Mutations in a nanobody designed against thioredoxin

Target, thioredoxin: MTTTHSIPVVDDDHFTAEVLEAERPVLVDFTAAWCPPCRMMKPVLEELAAERDDLAIVQVDVEDSTITAARYGVLSMPTFILFRGGAPVTQLVGARPKRRLERELDAVL

Starting nanobody: QLQLVESGGGLVQAGGSMRLSCAASRNLINFYAGWHRQAPGKQRELVAKIWLRRPDYADSVKGRFTISRDNTKNTVYLQMNSLKVEDTAVYYCAAALLGQEEPYWGQGTQVTVSS

In silico complex, binder last:
Amino acid sequence: MTTTHSIPVVDDDHFTAEVLEAERPVLVDFTAAWCPPCRMMKPVLEELAAERDDLAIVQVDVEDSTITAARYGVLSMPTFILFRGGAPVTQLVGARPKRRLERELDAVL
Amino acid sequence: QLQLVESGGGLVQAGGSMRLSCAASRNLINFYAGWHRQAPGKQRELVAKIWLRRPDYADSVKGRFTISRDNTKNTVYLQMNSLKVEDTAVYYCAAALLGQEEPYWGQGTQVTVSS
Repeated sequence: MTTTHSIPVVDDDHFTAEVLEAERPVLVDFTAAWCPPCRMMKPVLEELAAERDDLAIVQVDVEDSTITAARYGVLSMPTFILFRGGAPVTQLVGARPKRRLERELDAVL
Repeated sequence: QLQLVESGGGLVQAGGSMRLSCAASRNLINFYAGWHRQAPGKQRELVAKIWLRRPDYADSVKGRFTISRDNTKNTVYLQMNSLKVEDTAVYYCAAALLGQEEPYWGQGTQVTVSS
């Protein structure tokens, strides 16, 4: 087993416990393997995870977790949804530079 | 930098229980955390790991060991029940930041299970 420290993937079975019931805000990256802009965001999300203790960062693969993707109306990838207290508090569609994503998160955190 | 300090090891009779703790110097919210062990003459092996609330265990410890974490104390635990002589090892706490290949390691704590 390779020791991978990739951004964890949350599926339909774990979404409630790991995102909706989390005590801290959770930034969810709705992503897909075939999505080049999604891959471009990986290092951005890893840098945020290294720098921040105020939120957890996870991914939902929209091809594997179709119930969750449908529940939140995810139509294009990447889509970022910040969850707090069991509810979405912002939804950001599309890849963006780190500084812009930080600003958007700070506005609601 | 992350510092990890294990505690709770010692001598225990087979069939007994022991709880290991790993205190971290910072919040582990975006870390995979886990326990590894190294028995004399063997390679270090993964025992258990946890991300958020999802644990994963080596087959040799499933049903006997439980990993957990306490977000308010920056602490990861390993509850070890039904201990066997084969569980004798130095136990290491490990934590890995998202996107990093090399984990941070503690210095280890000895667990010795006597028959």

The site on thioredoxin takes in the N-terminal loop from Thr3 to Val10, a helix bearing His14, Ala17 and Glu18, another bearing Ala49 and Ala50, and the loop and strand from Arg52 to Val58. The nanobody meets it with its three binding loops, CDR1, CDR2 and CDR3. Residues are numbered sequentially along each chain, not by an antibody scheme. All structures and binding effects here are computed, and none has been measured.

Q: In step 1, what does changing the binder's glycine 99 to arginine do to predicted affinity?

A: It lowers it sharply. Gly99, in CDR3, forms a backbone-to-backbone hydrogen bond with target His5. The arginine variant cannot be placed reliably on the target, so the cause is uncertain, but such a close backbone approach may leave little room for a side chain.

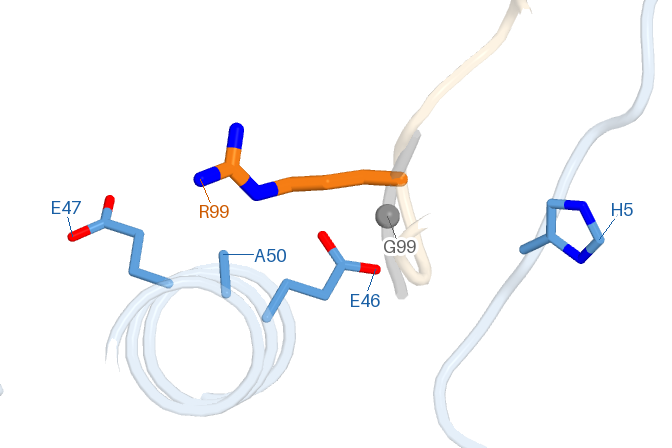
Glycine 99 to arginine, with the old residue in gray, the new side chain in orange, and target His5, Glu46, Glu47 and Ala50 in blue. Dashes in these pictures mark polar contacts in a single prediction; only those that persist from model to model count as bonds in the text.

Q: Would you expect asparagine 27 to aspartate to loosen the binder's hold?

A: Yes, the predicted hold is far looser. Asn27, in CDR1, rests against target Asp53. No dependable structure emerges for the variant, but aspartate keeps the shape while adding a negative charge, which suggests repulsion between the two acids.

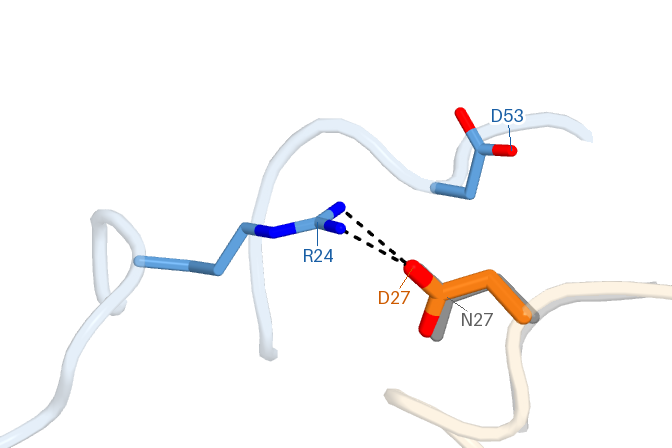
Asparagine 27 to aspartate, beside target Arg24 and Asp53.

Q: Should a binder with tyrosine 32 to phenylalanine and glutamine 100 to glycine bind worse than the best design so far?

A: Yes, it is predicted to bind worse, and its placement is uncertain. Tyr32, in CDR1, lies against target His5 and Pro8 and hydrogen-bonds to the backbone of Ser6, while Gln100, in CDR3, only grazes His5. Phenylalanine lacks the hydroxyl and glycine makes a loop more flexible, so either could be responsible.

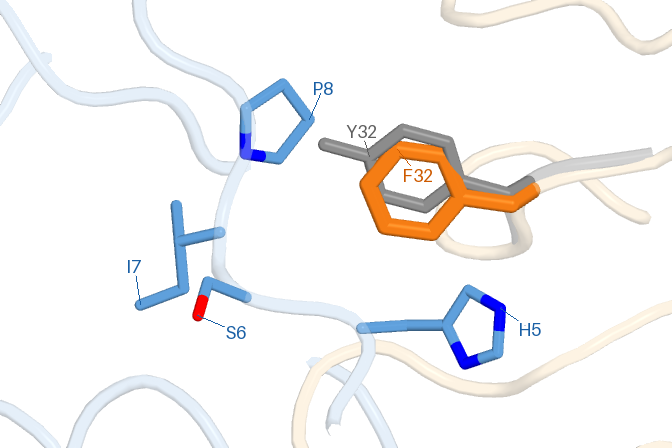
Tyrosine 32 to phenylalanine, with target His5, Ser6, Ile7 and Pro8.

Q: Does tyrosine 32 to asparagine make the binder less effective?

A: Yes, far less effective in the prediction, with no clear bound arrangement. Asparagine can form hydrogen bonds, but it is probably too short to reach target Ser6, and it has no ring to lay against His5 and Pro8.

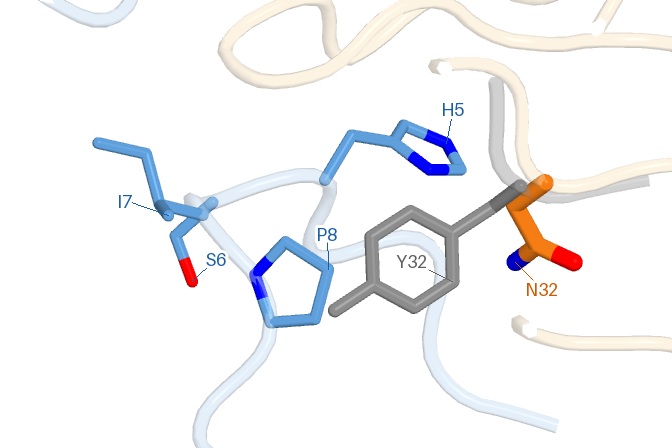
Tyrosine 32 to asparagine, next to target His5 through Pro8.

Q: How would you summarise the effect of the binder's glutamate 102 to aspartate?

A: Predicted binding is about the same. Neither acid keeps up a contact with the target from this CDR3 position, which probably explains why shortening the side chain matters so little. Glu102 stays.

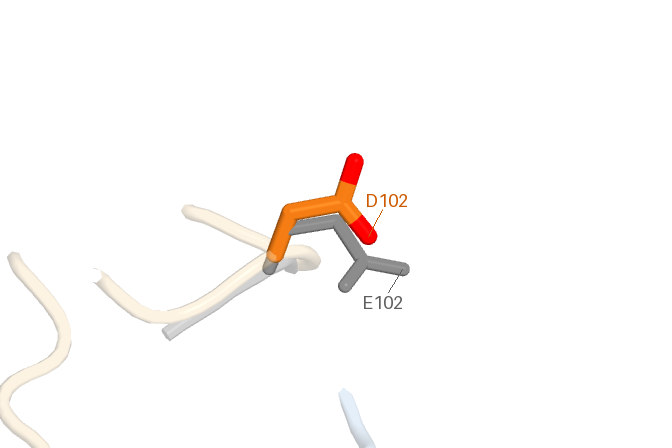
Glutamate 102 to aspartate, with no target residue near enough to draw.

Q: What do tyrosine 32 to leucine and glycine 99 to tyrosine together do to the binder's predicted affinity?

A: They lower it greatly, leaving no trustworthy model of the complex. Both original residues hydrogen-bond to the backbone of the target's N-terminal loop. Leucine cannot replace the bond to Ser6, and a ring at binder position 99 may crowd His5, though the two effects cannot be separated.

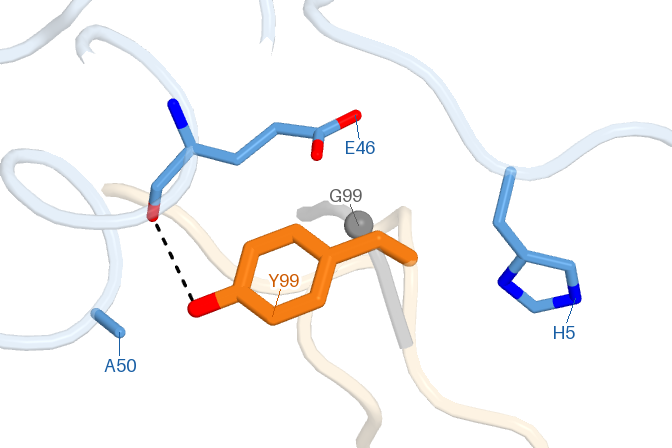
Glycine 99 to tyrosine, near target His5, Glu46 and Ala50.

Q: Would you expect tyrosine 32 to arginine to weaken the binder's grip?

A: Yes, the computed grip is much weaker. Arginine is long and donates hydrogen bonds, but a flexible, charged chain seems a poor substitute for a flat ring against target His5 and Pro8. Its own contacts cannot be assigned with confidence.

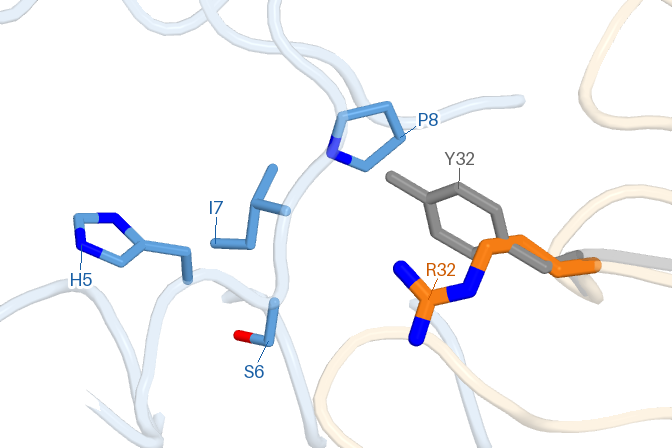
Tyrosine 32 to arginine, alongside target His5, Ser6, Ile7 and Pro8.

Q: Should the binder with arginine 53 to lysine and arginine 54 to glycine fare worse than the best design so far?

A: Yes, it is predicted to bind far worse, with no settled position on the target. In CDR2, Arg53 hydrogen-bonds to the backbone of target Glu21, while Arg54 leans on His14 and forms a salt bridge with Glu18. Lysine keeps its position's charge, whereas glycine removes a whole side chain, but this step alone cannot divide the blame.

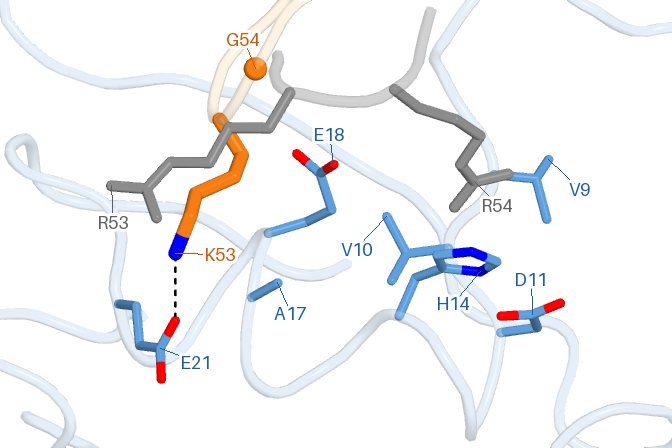
Arginine 53 to lysine and arginine 54 to glycine, with target residues including His14, Glu18 and Glu21.

Q: Do asparagine 30 to tryptophan and tryptophan 51 to lysine render the binder less effective?

A: Yes, predicted binding falls steeply. Asn30, in CDR1, touches target Ala49 and hydrogen-bonds to the backbone of Arg52, Leu55 and Ile57, and Trp51, in CDR2, lies on Pro8. A bulky indole is unlikely to reproduce the small amide's bonds, and lysine brings charge to a nonpolar contact. Either may be why the variant finds no convincing fit.

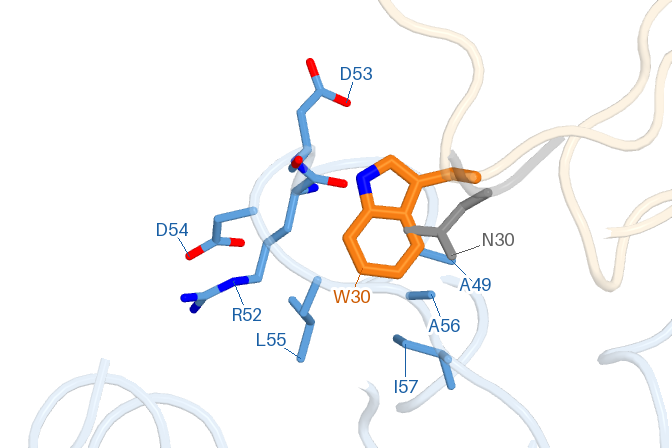
Asparagine 30 to tryptophan, overlaid on the earlier design's pose, among target residues including Ala49, Arg52, Leu55 and Ile57.

Q: In brief, what follows from changing the binder's isoleucine 29 to tyrosine and tyrosine 32 to leucine?

A: Greatly reduced binding is predicted. Ile29, in CDR1, nestles among target Arg24, Asp53, Leu55 and Ala56, where tyrosine may be too large. Leu32 again gives up the ring and hydroxyl. With no reliable structure, neither mutation can be singled out.

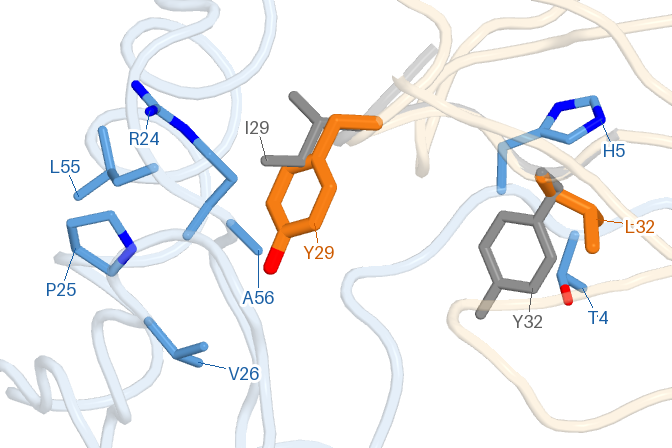
Isoleucine 29 to tyrosine and tyrosine 32 to leucine, overlaid on the earlier design's pose, near target residues including His5, Arg24, Leu55 and Ala56.

Q: What does leucine 98 to glutamine do to the binder's predicted affinity?

A: It lowers it. Leu98, in CDR3, sits against target Ile7, Pro8 and Ala49. Glutamine keeps Ile7 and Pro8, adds Ser6 and hydrogen-bonds to the backbone of Ile57, but it loses Ala49, and binder Arg53 loses its bond to target Glu21. The new hydrogen bond probably does not repay the cost of putting a polar amide in a nonpolar patch.

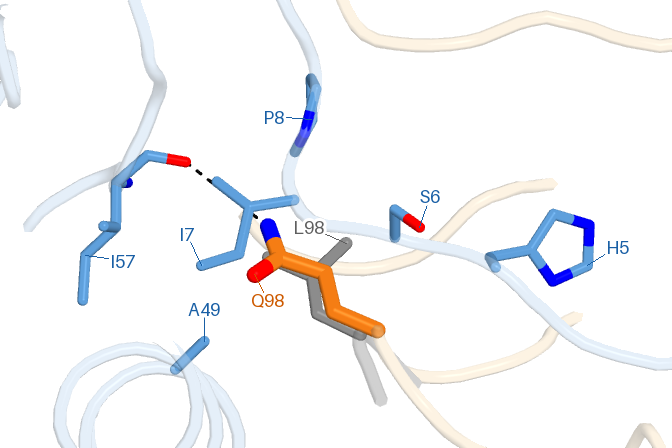
Leucine 98 to glutamine, with target His5 through Pro8, Ala49 and Ile57.

Q: Would you expect arginine 53 to lysine, on its own, to loosen the binder's hold?

A: No, it tightens the predicted hold, and this variant replaces the start as the best design so far. The hydrogen bond moves from the backbone of target Glu21 to that of Ala17, so the shorter side chain may fit this helix more comfortably. The result also points to the removal of binder Arg54 as the harmful part of the earlier pair.

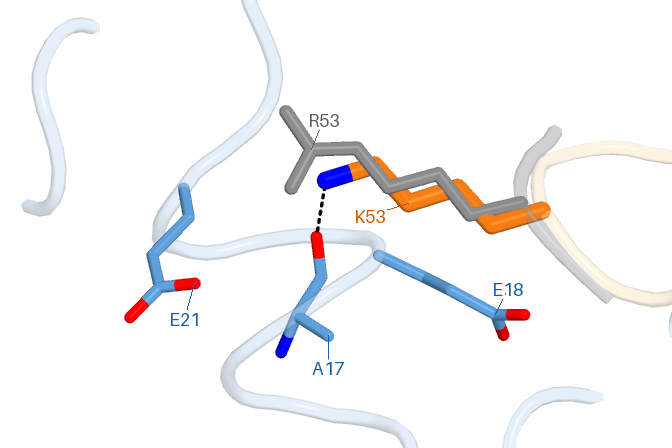
Arginine 53 to lysine, beside target Ala17, Glu18 and Glu21.

Q: With Lys53 carried forward, should a binder with arginine 54 to leucine bind worse than the best design so far?

A: Yes, far worse by prediction. Arg54 now hydrogen-bonds to the backbone of target Val9, as well as touching His14 and pairing with Glu18. Leucine can supply neither polar interaction, a likely reason for the loss, although the variant's bound structure is unresolved.

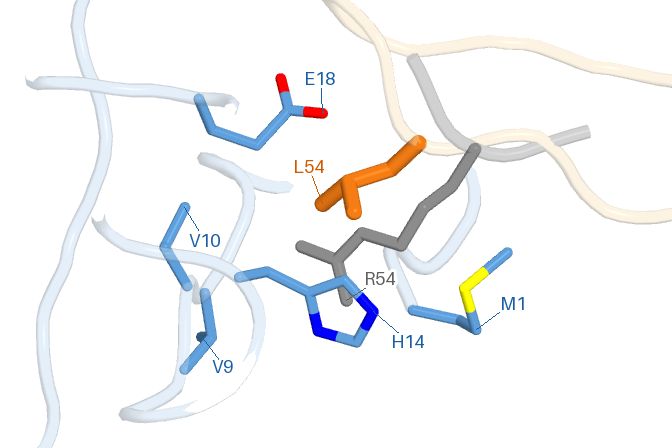
Arginine 54 to leucine, with target Met1, Val9, Val10, His14 and Glu18.

Q: Do tyrosine 32 to valine and lysine 53 to arginine make the binder less effective?

A: Yes, it is predicted to be much less effective, and it cannot be positioned with confidence. In the best design so far, Tyr32 contacts target Met1 and His5, which valine may be too short to reach. Restoring Arg53 undoes a favorable mutation, so both changes may contribute.

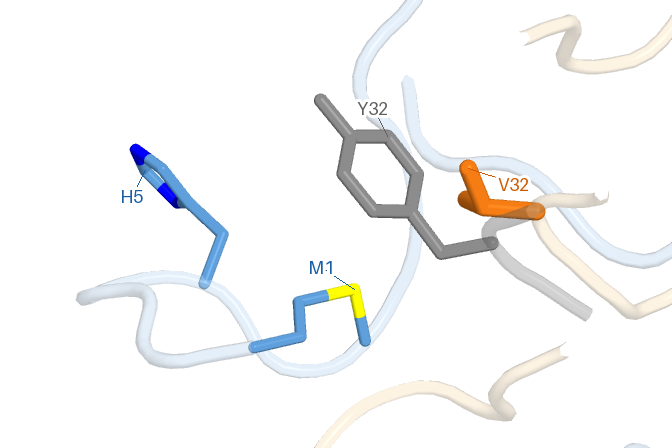
Tyrosine 32 to valine, near target Met1 and His5.

Q: How would you sum up the binder's tyrosine 32 to phenylalanine, taken alone?

A: Predicted binding is reduced. The ring still meets target His5 but no longer Met1, and a new backbone hydrogen bond between binder Glu101 and target Thr3 does not make up the difference. The hydroxyl appears to matter. However, Tyr32 shows no bond to target Ser6 in the best design so far, so the contacts explain this only in part.

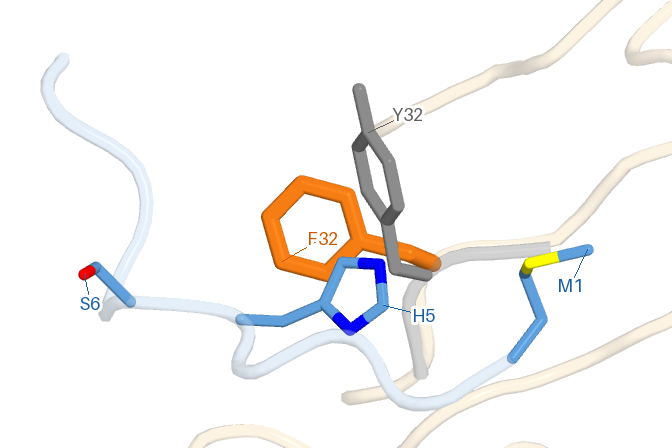
Tyrosine 32 to phenylalanine, with target Met1, His5 and Ser6.

Q: What does leucine 98 to isoleucine do to the binder's predicted affinity?

A: It raises it, and Ile98 joins Lys53 in the best design so far. Isoleucine keeps the contacts with target Ile7, Pro8 and Ala49 and adds Ser6, while binder Lys53 comes to rest against target Glu18. Glutamine also reaches Ser6, so the advantage seems to lie in doing so while staying nonpolar and keeping Ala49.

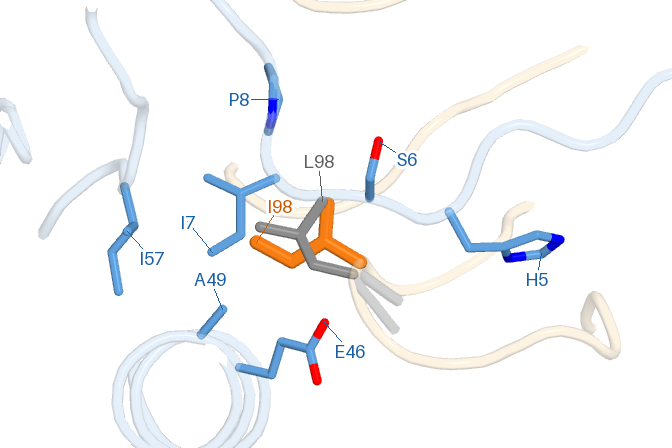
Leucine 98 to isoleucine, among target His5 through Pro8, Glu46, Ala49 and Ile57.

Q: Would you expect lysine 53 to arginine with arginine 54 to leucine to loosen the binder's hold?

A: Yes, the modelled hold loosens greatly. Arg53 hydrogen-bonds to target Ala17 and Glu18 and gains a salt bridge with Glu21. Leu54 touches His14 and Glu18, but the salt bridge to Glu18 and the bond to Val9 are gone. Binder Leu52 also parts from target Pro8 and Val58, and binder Ile98 from Ser6. A neighboring salt bridge apparently cannot stand in for what Arg54 provides.

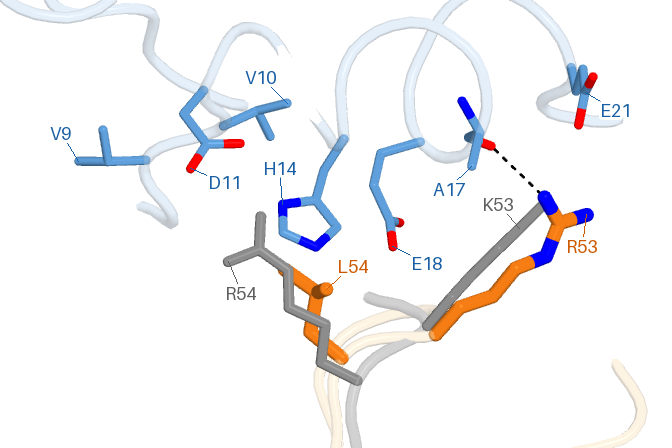
Lysine 53 to arginine and arginine 54 to leucine, with target residues including Val9, His14, Ala17, Glu18 and Glu21.

Q: Should the binder with leucine 97 to aspartate bind worse than the best design so far?

A: Yes, it is expected to bind far worse. Leu97, in CDR3, covers target Ala50. The variant yields no dependable complex, but alanine's methyl group offers nothing to a carboxylate, which would probably lose water there without gaining a partner.

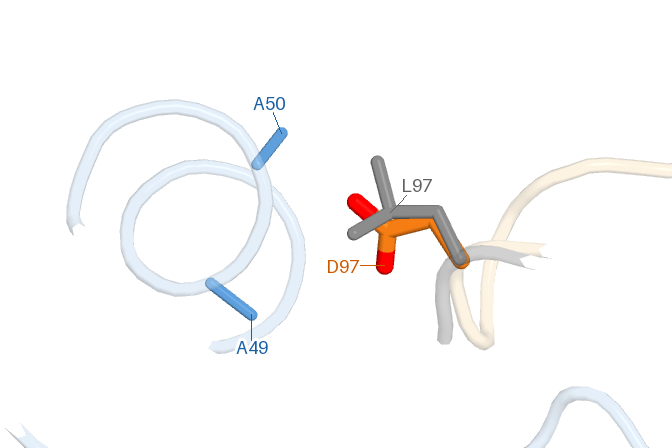
Leucine 97 to aspartate, overlaid on the earlier design's pose, beside target Ala49 and Ala50.

Q: Do proline 55 to threonine and alanine 96 to histidine render the binder less effective?

A: No, it is predicted to be more effective, and both mutations are kept. Position 55, in CDR2, has no lasting target contact before or after. His96, in CDR3, meets target His5 as alanine does, perhaps over a broader surface. Meanwhile binder Trp51 leaves target Pro8, and binder Lys53 and Gln100 lose hydrogen bonds to target Ala17 and His5, respectively. The contacts do not readily explain the gain, and neither mutation can take sole credit.

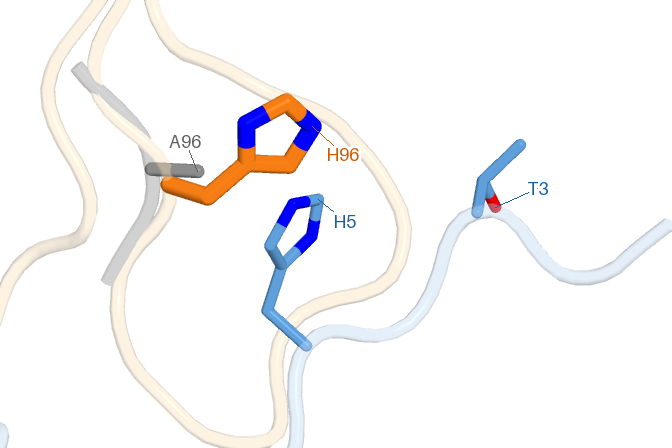
Alanine 96 to histidine, near target Thr3 and His5.

The best design overall carries arginine 53 to lysine, proline 55 to threonine, alanine 96 to histidine and leucine 98 to isoleucine. It is predicted to bind far better than the start, and its interface is modelled with confidence.

Final nanobody: QLQLVESGGGLVQAGGSMRLSCAASRNLINFYAGWHRQAPGKQRELVAKIWLKRTDYADSVKGRFTISRDNTKNTVYLQMNSLKVEDTAVYYCAAHLIGQEEPYWGQGTQVTVSS

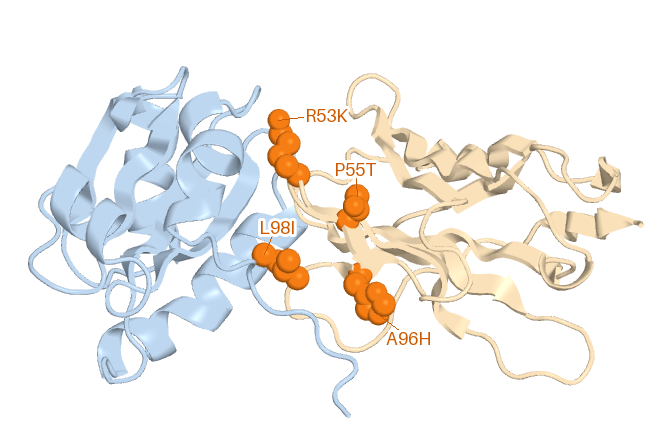
The whole final complex, with thioredoxin in pale blue, the nanobody in pale orange, and side chains that differ from the start as orange spheres.

Against this target, the predictions favor a binder that hydrogen-bonds to exposed backbone and surrounds those bonds with close nonpolar contacts. In CDR1, that means a neutral Asn27 beside target Asp53, and Tyr32, with both ring and hydroxyl, against the N-terminal loop. The branched Ile29 and the small amide of Asn30 meet the target's strand and look worth keeping, though each is changed only in a pair. In CDR2, the predictions favor lysine over arginine at 53, and Arg54 to pair with target Glu18. In CDR3, they favor nonpolar Leu97 and Ile98 over target Ile7, Pro8, Ala49 and Ala50, and Gly99 for a close approach to His5. Binder Thr55 and His96 are supported only together.

The predictions argue against an acid at binder position 27 or 97, a polar amide at 98, a large side chain at 99, and giving up Tyr32 or Arg54.